Side-chain changes in a nanobody against a bacterial thioesterase domain

The target, a thioesterase domain-containing protein from Pseudomonadota: MKPIFSIPVRVYYEDTDAAGVVYYANYLKFMERARTEWLRQLGFEQDELVRRSGVLFAVRSITADFIKPARFNDLLQATVAVQRVGGASLTFAQTIERDGAALCQGEVKIACLAAGDFTPRAVPRDILERVEAHRLT

The starting binder, a 117-residue nanobody: EVQLVESGGGLVQPGGSLRLSCAASGGTSIILLMGWFRQAPGKEREFVAAIWTLSGSTAYADSVKGRFTISADNSKNTAYLQMNSLKPEDTAVYYCAKVSVGGLVDWGQGTLVTVSS

In silico complex, binder last:
């Protein structure tokens, strides 16, 4: 079984309200950072994709279940697992964890967009091939 | 309905600077991607810069990289484009666009930047 991709996230004061509890929107920020690093480890940097391939990824839809609060100075893991591969989209299951316990679970669908006008475009084949190769191992 | 209002355009000499703003109002959707585009007379609209508003990651067209900086203030639903070392070829109407949750793309009305001596 291949381990699920994850990145560590330390919660700083800037991520929290006055009570030291992470704002709900910041779970989405942690998930976006994890997807960016997931793409990087496959060999693709998002700014280079804009320049070389004329495409970028943006969230089309997201659902999230907020289970337990994260707090200042927690060390979290933000996970990325590919659920579905579409022609112009990728769907991820993502979890924010602390010590193996889920704090937030989400399903995130990203769309591939043309950089020139933000209209939908097919996911480049080289990306699809890397994603499929990674899933099989 | 979300409205995007660009501001900060004007006439500036070559080598000068301008800061453009794009304020989003009227909508309740979370904005996840904002971009700046430009269109010179008689030319097609072209990409200038984008910012992923949650992470702060950015991308730039080669023609502006190192001279232009995109930023966002999420508390104000506002994106900025700091334009330094302006050249006559930067003369254009600058448009902002945003992508919200749900995949809707909204465009602003544009603000004119003229770089001329």
């Amino acid at each position: 079984m291949k381990p699920i991709f994850s990145i560590p996230v330390r919660v700083y004061y800037e991520d929290t309200d006055a009570a030291g509890v992470v704002y709900y929107a910041n779970y989405l920020k942690f998930m976006e950072r994890a997807r960016t690093e997931w793409l990087r480890q496959l060999g693709f940097e998002q700014d280079e994709l804009v320049r070389r391939s004329g495409v970028l990824f943006a969230v089309r839809s997201i659902t999230a279940d907020f289970i337990k609060p994260a707090r200042f100075n927690d060390l979290l893991q933000a996970t990325v697992a590919v659920q579905r591969v579409g022609g112009a989209s990728l769907t991820f299951a993502q979890t924010i964890e602390r010590d193996g316990a889920a704090l937030c679970q989400g399903e995130v669908k990203i769309a591939c967009l043309a950089a020139g006008d933000f209209t939908p475009r097919a996911v480049p084949r080289d990306i699809l091939e890397r994603v499929e190769a990674h899933r099989l191992t | 309905e979300v409205q995007l209002v660009e501001s900060g355009g004007g006439l500036v000499q070559p080598g000068g600077s301008l800061r453009l703003s794009c304020a989003a109002s009227g909508g309740t959707s979370i904005i996840l991607l904002m971009g700046w585009f430009r269109q010179a007379p008689g030319k097609e609209r072209e990409f200038v810069a984008a910012i992923w508003t949650l992470s702060g990651s950015t991308a730039y067209a080669d023609s502006v990289k190192g001279r232009f900086t995109i930023s966002a203030d999420n508390s104000k639903n506002t994106a900025y484009l700091q334009m330094n070392s302006l050249k006559p070829e930067d003369t254009a109407v600058y448009y902002c666009a945003k992508v919200s949750v749900g995949g809707l793309v909204d465009w602003g009305q544009g603000t004119l930047v003229t770089v001329s001596s």

The site on the target combined helical residues (L28, K29, E32, R33, Q46, D47, V50 and R51), strand residues (L56 to I62, and L113) and a loop (A115 to F118). The nanobody met it with all three CDR loops and part of its framework. Residues are numbered sequentially along each chain, without an antibody numbering scheme.

All structures and binding outcomes here were computed, and none was measured. Each candidate was built on the current lead, the best design up to that point, and compared with it.

Candidate 1. W52N in CDR2, together with G103W in CDR3, was predicted to be strongly unfavorable. Binder W52 had rested against target Q46 and L56 and hydrogen-bonded to the backbone of target F57, while binder G103 had only grazed target R60. The variant could not be placed reliably on the target, so its new contacts were unknown. Losing the large indole ring was a plausible cause, but the added bulk at position 103 could also have contributed. Neither change was kept.

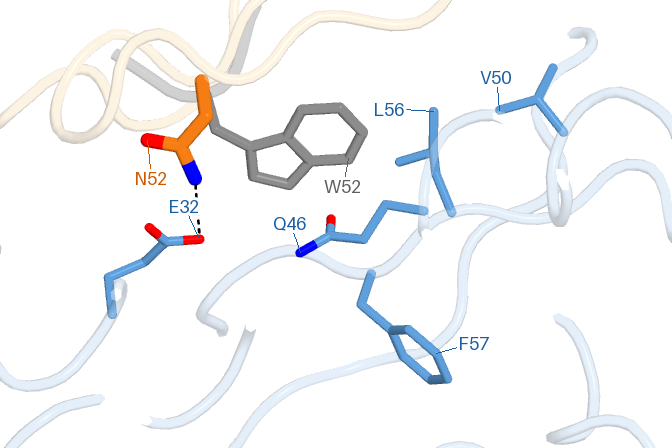
W52N beside target E32, Q46, V50, L56 and F57, with the old side chain in gray, the new one in orange and target residues in blue. These views use one predicted model apiece and draw its polar contacts as dashes; a bond that most other predictions lack is treated as absent in the text.

Candidate 2. G35Y in CDR1 appeared, in the model, to impair binding severely. The glycine had made marginal contact with target F118, and the tyrosine variant yielded no trustworthy complex. Glycine has no side chain, so it may have left room for the target that a large aromatic ring would fill. The starting design remained the lead.

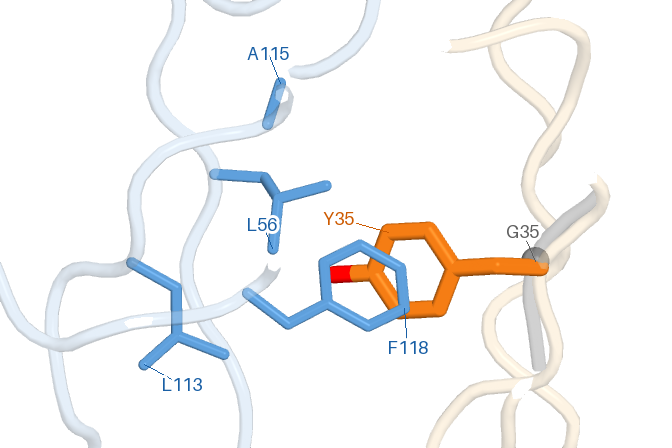
G35Y laid onto the earlier design's pose, near target L56, L113, A115 and F118.

Candidate 3. The short version for A50T in CDR2: likely no change in predicted binding. The alanine had brushed target L56, and the threonine brushed both L56 and target F118. The slightly larger side chain seemed to fit without making any substantial contact, and it was not adopted.

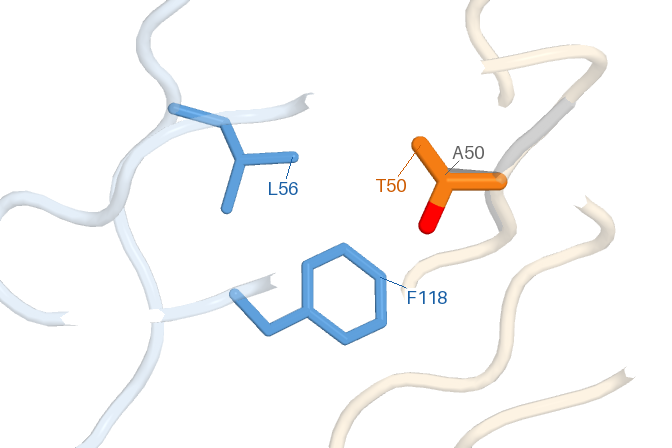
A50T with target L56 and F118.

Candidate 4. The variant with L54F and S55A in CDR2, set against the current lead, was a weaker predicted binder. Binder F54 kept the leucine's contact with target L28 and also reached target K29. Binder A55 still lay against target E32 and bonded to it through its backbone, but the side-chain hydrogen bond was gone. A hydroxyl is a good partner for a carboxylate, so its removal may have been the cost, although the phenylalanine could not be cleared of blame. Both changes were dropped.

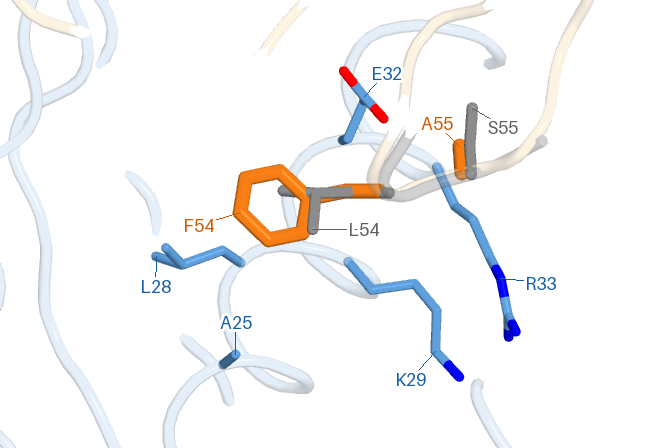
L54F and S55A near target L28, K29, E32 and R33.

Candidate 5. Applied to the current lead, L32I in CDR1 favored binding in the prediction. The leucine had contacted target V59, whereas the isoleucine lay against both V59 and target A58. The two side chains are equally large, but isoleucine branches closer to the backbone, a shape that apparently fitted this nonpolar stretch of strand better. This candidate became the lead.

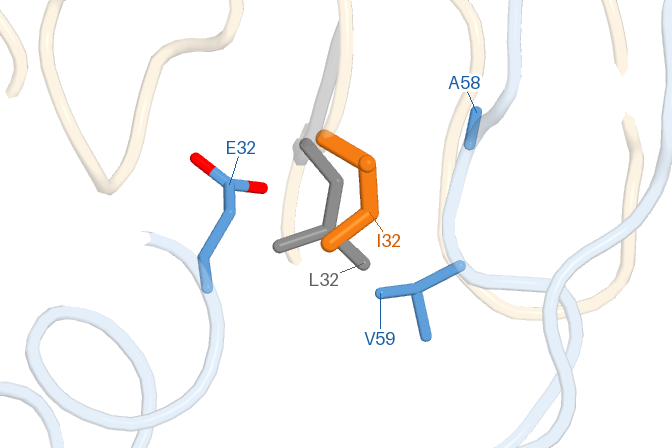
L32I with target E32, A58 and V59.

Candidate 6. G103L in CDR3 had essentially no computed effect. Where glycine had scarcely reached target R60, leucine settled against target R60, A111 and L113. Elsewhere, however, binder G102 lost a backbone hydrogen bond to target R60, and binder D62 lost contact with target R51. The gains and losses may have cancelled, which is why a change has to be judged across the whole interface. The lead kept its glycine.

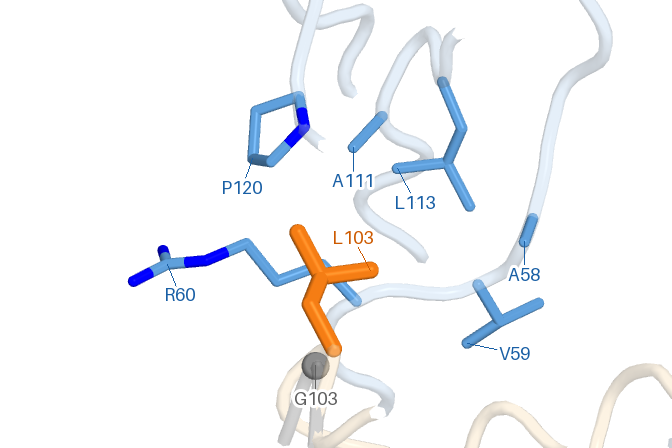
G103L near target R60, A111 and L113.

Candidate 7. L33I in CDR1, paired with V101L in CDR3, appeared to improve modelled binding. Binder I33 retained the contacts with target A58 and F118 but lost the one with L56, and binder L54 lost its contact with target L28. Binder V101 had only skimmed target V59, R60 and S61, whereas the longer leucine sat firmly against V59, S61 and I62. Better coverage of the strand was a reasonable explanation, but neither change was tested alone. Both were carried forward in the new lead.

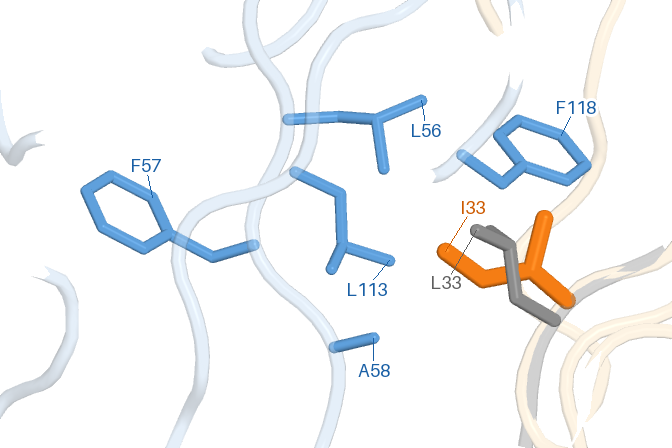
L33I among target L56, F57, A58, L113 and F118.

Candidate 8. For S100D in CDR3, the predicted verdict was little or no change. The serine had no consistent contact with the target, and the aspartate made only a glancing one with target V59. The new negative charge found no partner there, so it probably had little to offer. It was not kept.

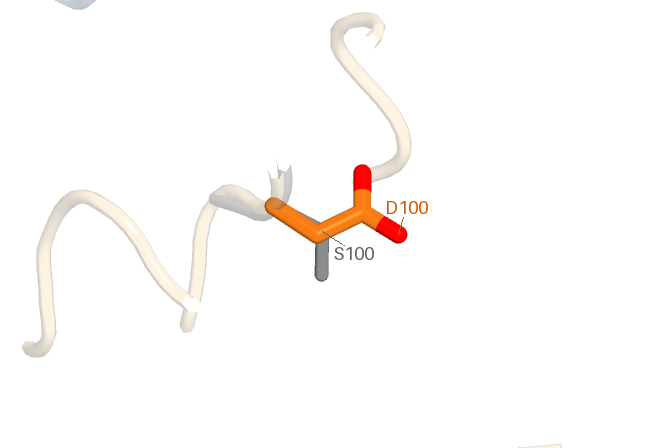
S100D, with no target residue close enough to be drawn.

Candidate 9. The W52T variant was a far weaker predicted binder than the current lead. In the lead, this CDR2 tryptophan touched target E32, Q46 and L56 and hydrogen-bonded to the backbone of target F57. Threonine retained only faint contact with E32, and binder L101 also lost touch with target S61. This change isolated position 52 and suggested that a small polar residue could not replace the indole's broad surface and hydrogen-bond donor, in keeping with candidate 1. The tryptophan stayed.

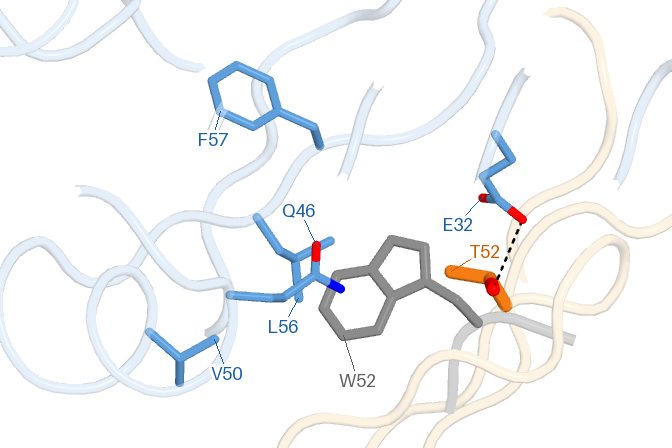
W52T near target E32, Q46, V50, L56 and F57.

Candidate 10. Made together, A59V in CDR2 and S100V in CDR3 disfavored binding in the model. The valine at binder position 59 added target Q46 to the alanine's contacts with target D47 and V50, while position 100 still had no lasting contact. Binder K65 also no longer sat near the like charge of target R51. These shifts looked harmless or helpful, so the contacts did not explain the result. Neither change was retained.

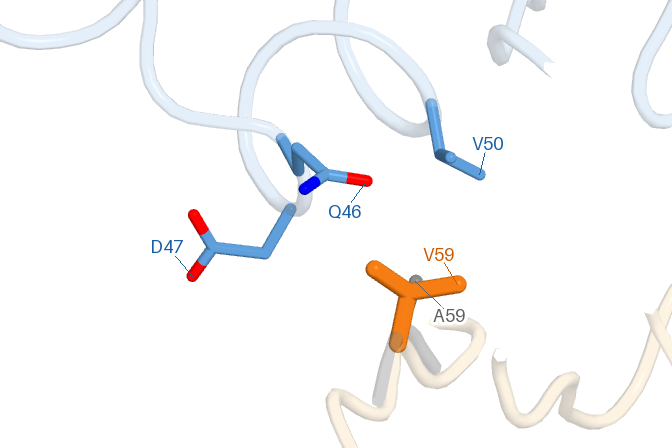
A59V beside target Q46, D47 and V50.

Candidate 11. I32V with I33E, both in CDR1, was computed to be highly unfavorable. Binder I32 had covered target A58 and V59, and binder I33 had covered target A58 and F118. No dependable binding arrangement emerged for the variant. Placing a carboxylate in such nonpolar surroundings would be expected to be costly, though shortening position 32 may have mattered too. The lead kept both isoleucines.

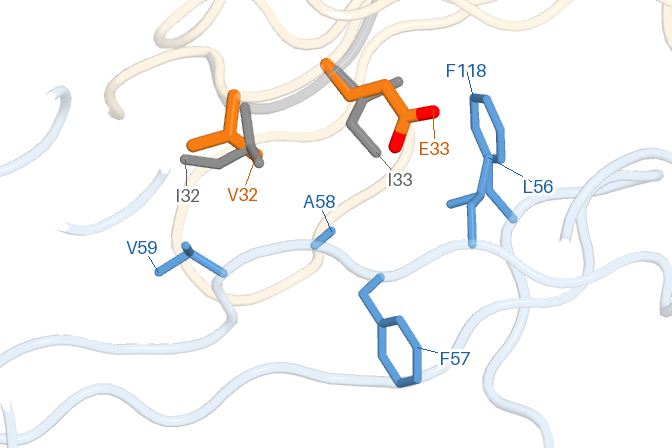
I32V and I33E laid onto the earlier design's pose, near target L56, F57, A58, V59 and F118.

Candidate 12. S55H in CDR2, combined with L101Q in CDR3, appeared to impair predicted binding greatly. The histidine still touched and hydrogen-bonded to target E32, but the backbone hydrogen bond from position 55 was lost. The glutamine made only light contact with target V59, R60 and I62, in place of the leucine's close fit along the strand. Either a bulky ring at 55 or a polar amide at 101 could have been responsible, and both were discarded.

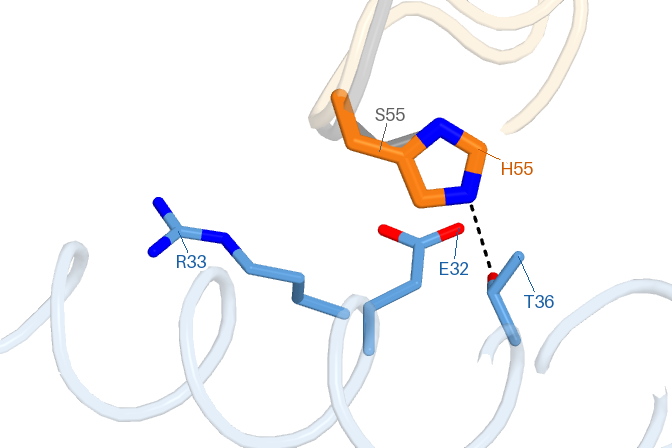
S55H near target E32, R33 and T36.

Candidate 13. In short, I30F in CDR1 was predicted to leave binding about where it was. The phenylalanine turned a slight contact with target L28 into a fuller one, and binder L54 regained its own contact with L28. The contacts did not reveal why this brought no benefit, and the lead was unchanged.

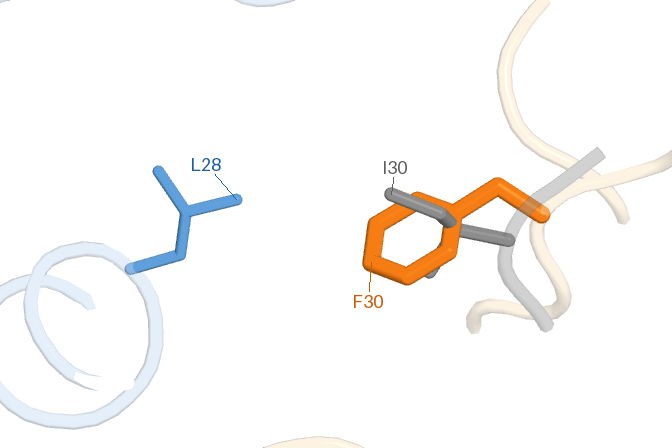
I30F beside target L28.

Candidate 14. The G35N variant in CDR1 was expected to bind more weakly than the current lead. The asparagine pressed against target F118, which the glycine had hardly reached. Binder W52 gained a hydrogen bond to target Q46, binder L54 reached target K29, and binder W107 reached target F118. Meanwhile, binder I33, F47 and V99 lost their contacts with target F118, A115 and L113, respectively. As with tyrosine, a side chain here seemed to intrude on space the target needed. The glycine was retained.

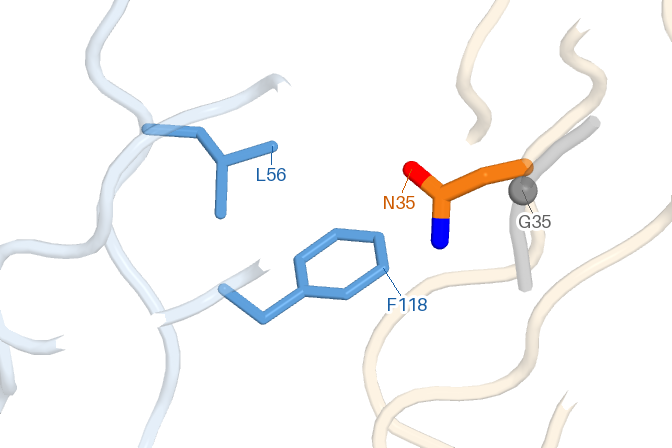
G35N with target L56 and F118.

Candidate 15. Introduced into the current lead, S55T in CDR2 was predicted to favor binding. Like serine, threonine lay against target E32 and hydrogen-bonded to it through both backbone and side chain, a combination that neither alanine nor histidine had preserved. The unchanged contacts did not account for the gain, though the extra methyl group may have steadied the hydroxyl or tightened the fit. This candidate became the lead.

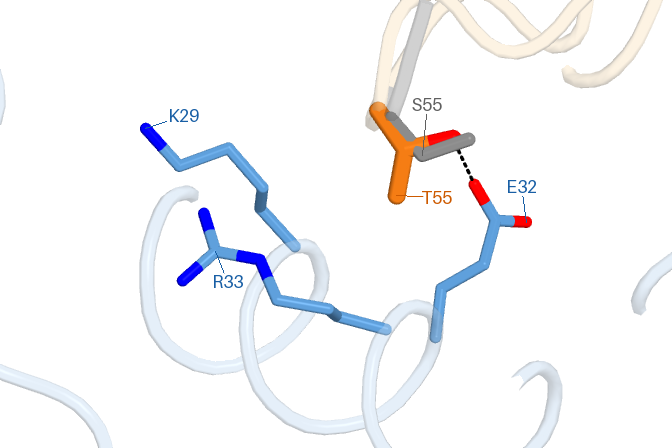
S55T near target K29, E32 and R33.

Candidate 15 was the best design overall, carrying L32I, L33I, S55T and V101L. Its predicted binding was far better than that of the starting design, and its interface was modelled with confidence. In that model, binder I33 again touched target L56, and binder D62 formed a salt bridge with target R51.

The final sequence: EVQLVESGGGLVQPGGSLRLSCAASGGTSIIIIMGWFRQAPGKEREFVAAIWTLTGSTAYADSVKGRFTISADNSKNTAYLQMNSLKPEDTAVYYCAKVSLGGLVDWGQGTLVTVSS

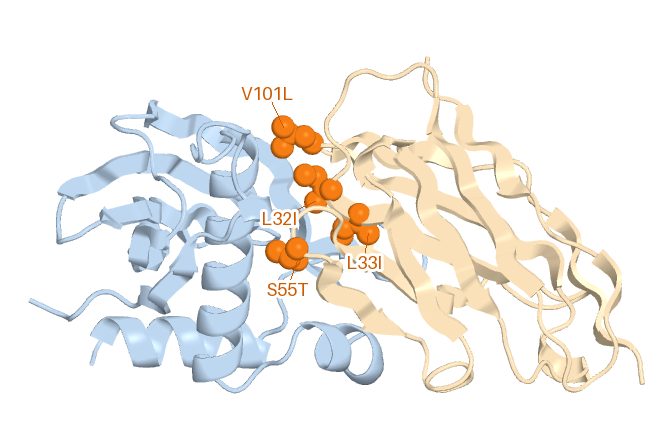
The whole final complex, with the target in pale blue, the binder in pale orange and the side chains that differ from the start as orange spheres.

For this target, the predictions favored branched nonpolar side chains along the strand from target L56 to I62: isoleucine at binder position 32, and isoleucine at 33 with leucine at 101, the latter two supported only as a pair. They favored tryptophan at binder 52, bridging target helix and strand residues, and a small hydroxyl side chain at binder 55, preferably threonine, facing target E32. Target F118 was enclosed by binder I33, F37, A97, V99 and V105, and glycine was preferred at nearby position 35.

The predictions argued against shrinking binder W52 or placing tyrosine or asparagine at 35. Less certainly, since these changes came in pairs, they argued against a charge at binder 33, a polar residue at 101 and loss of the hydroxyl at 55. Extra contact at binder positions 30, 50, 100 and 103 brought no predicted gain, so the models favored refining the fit of existing contacts over simply adding bulk.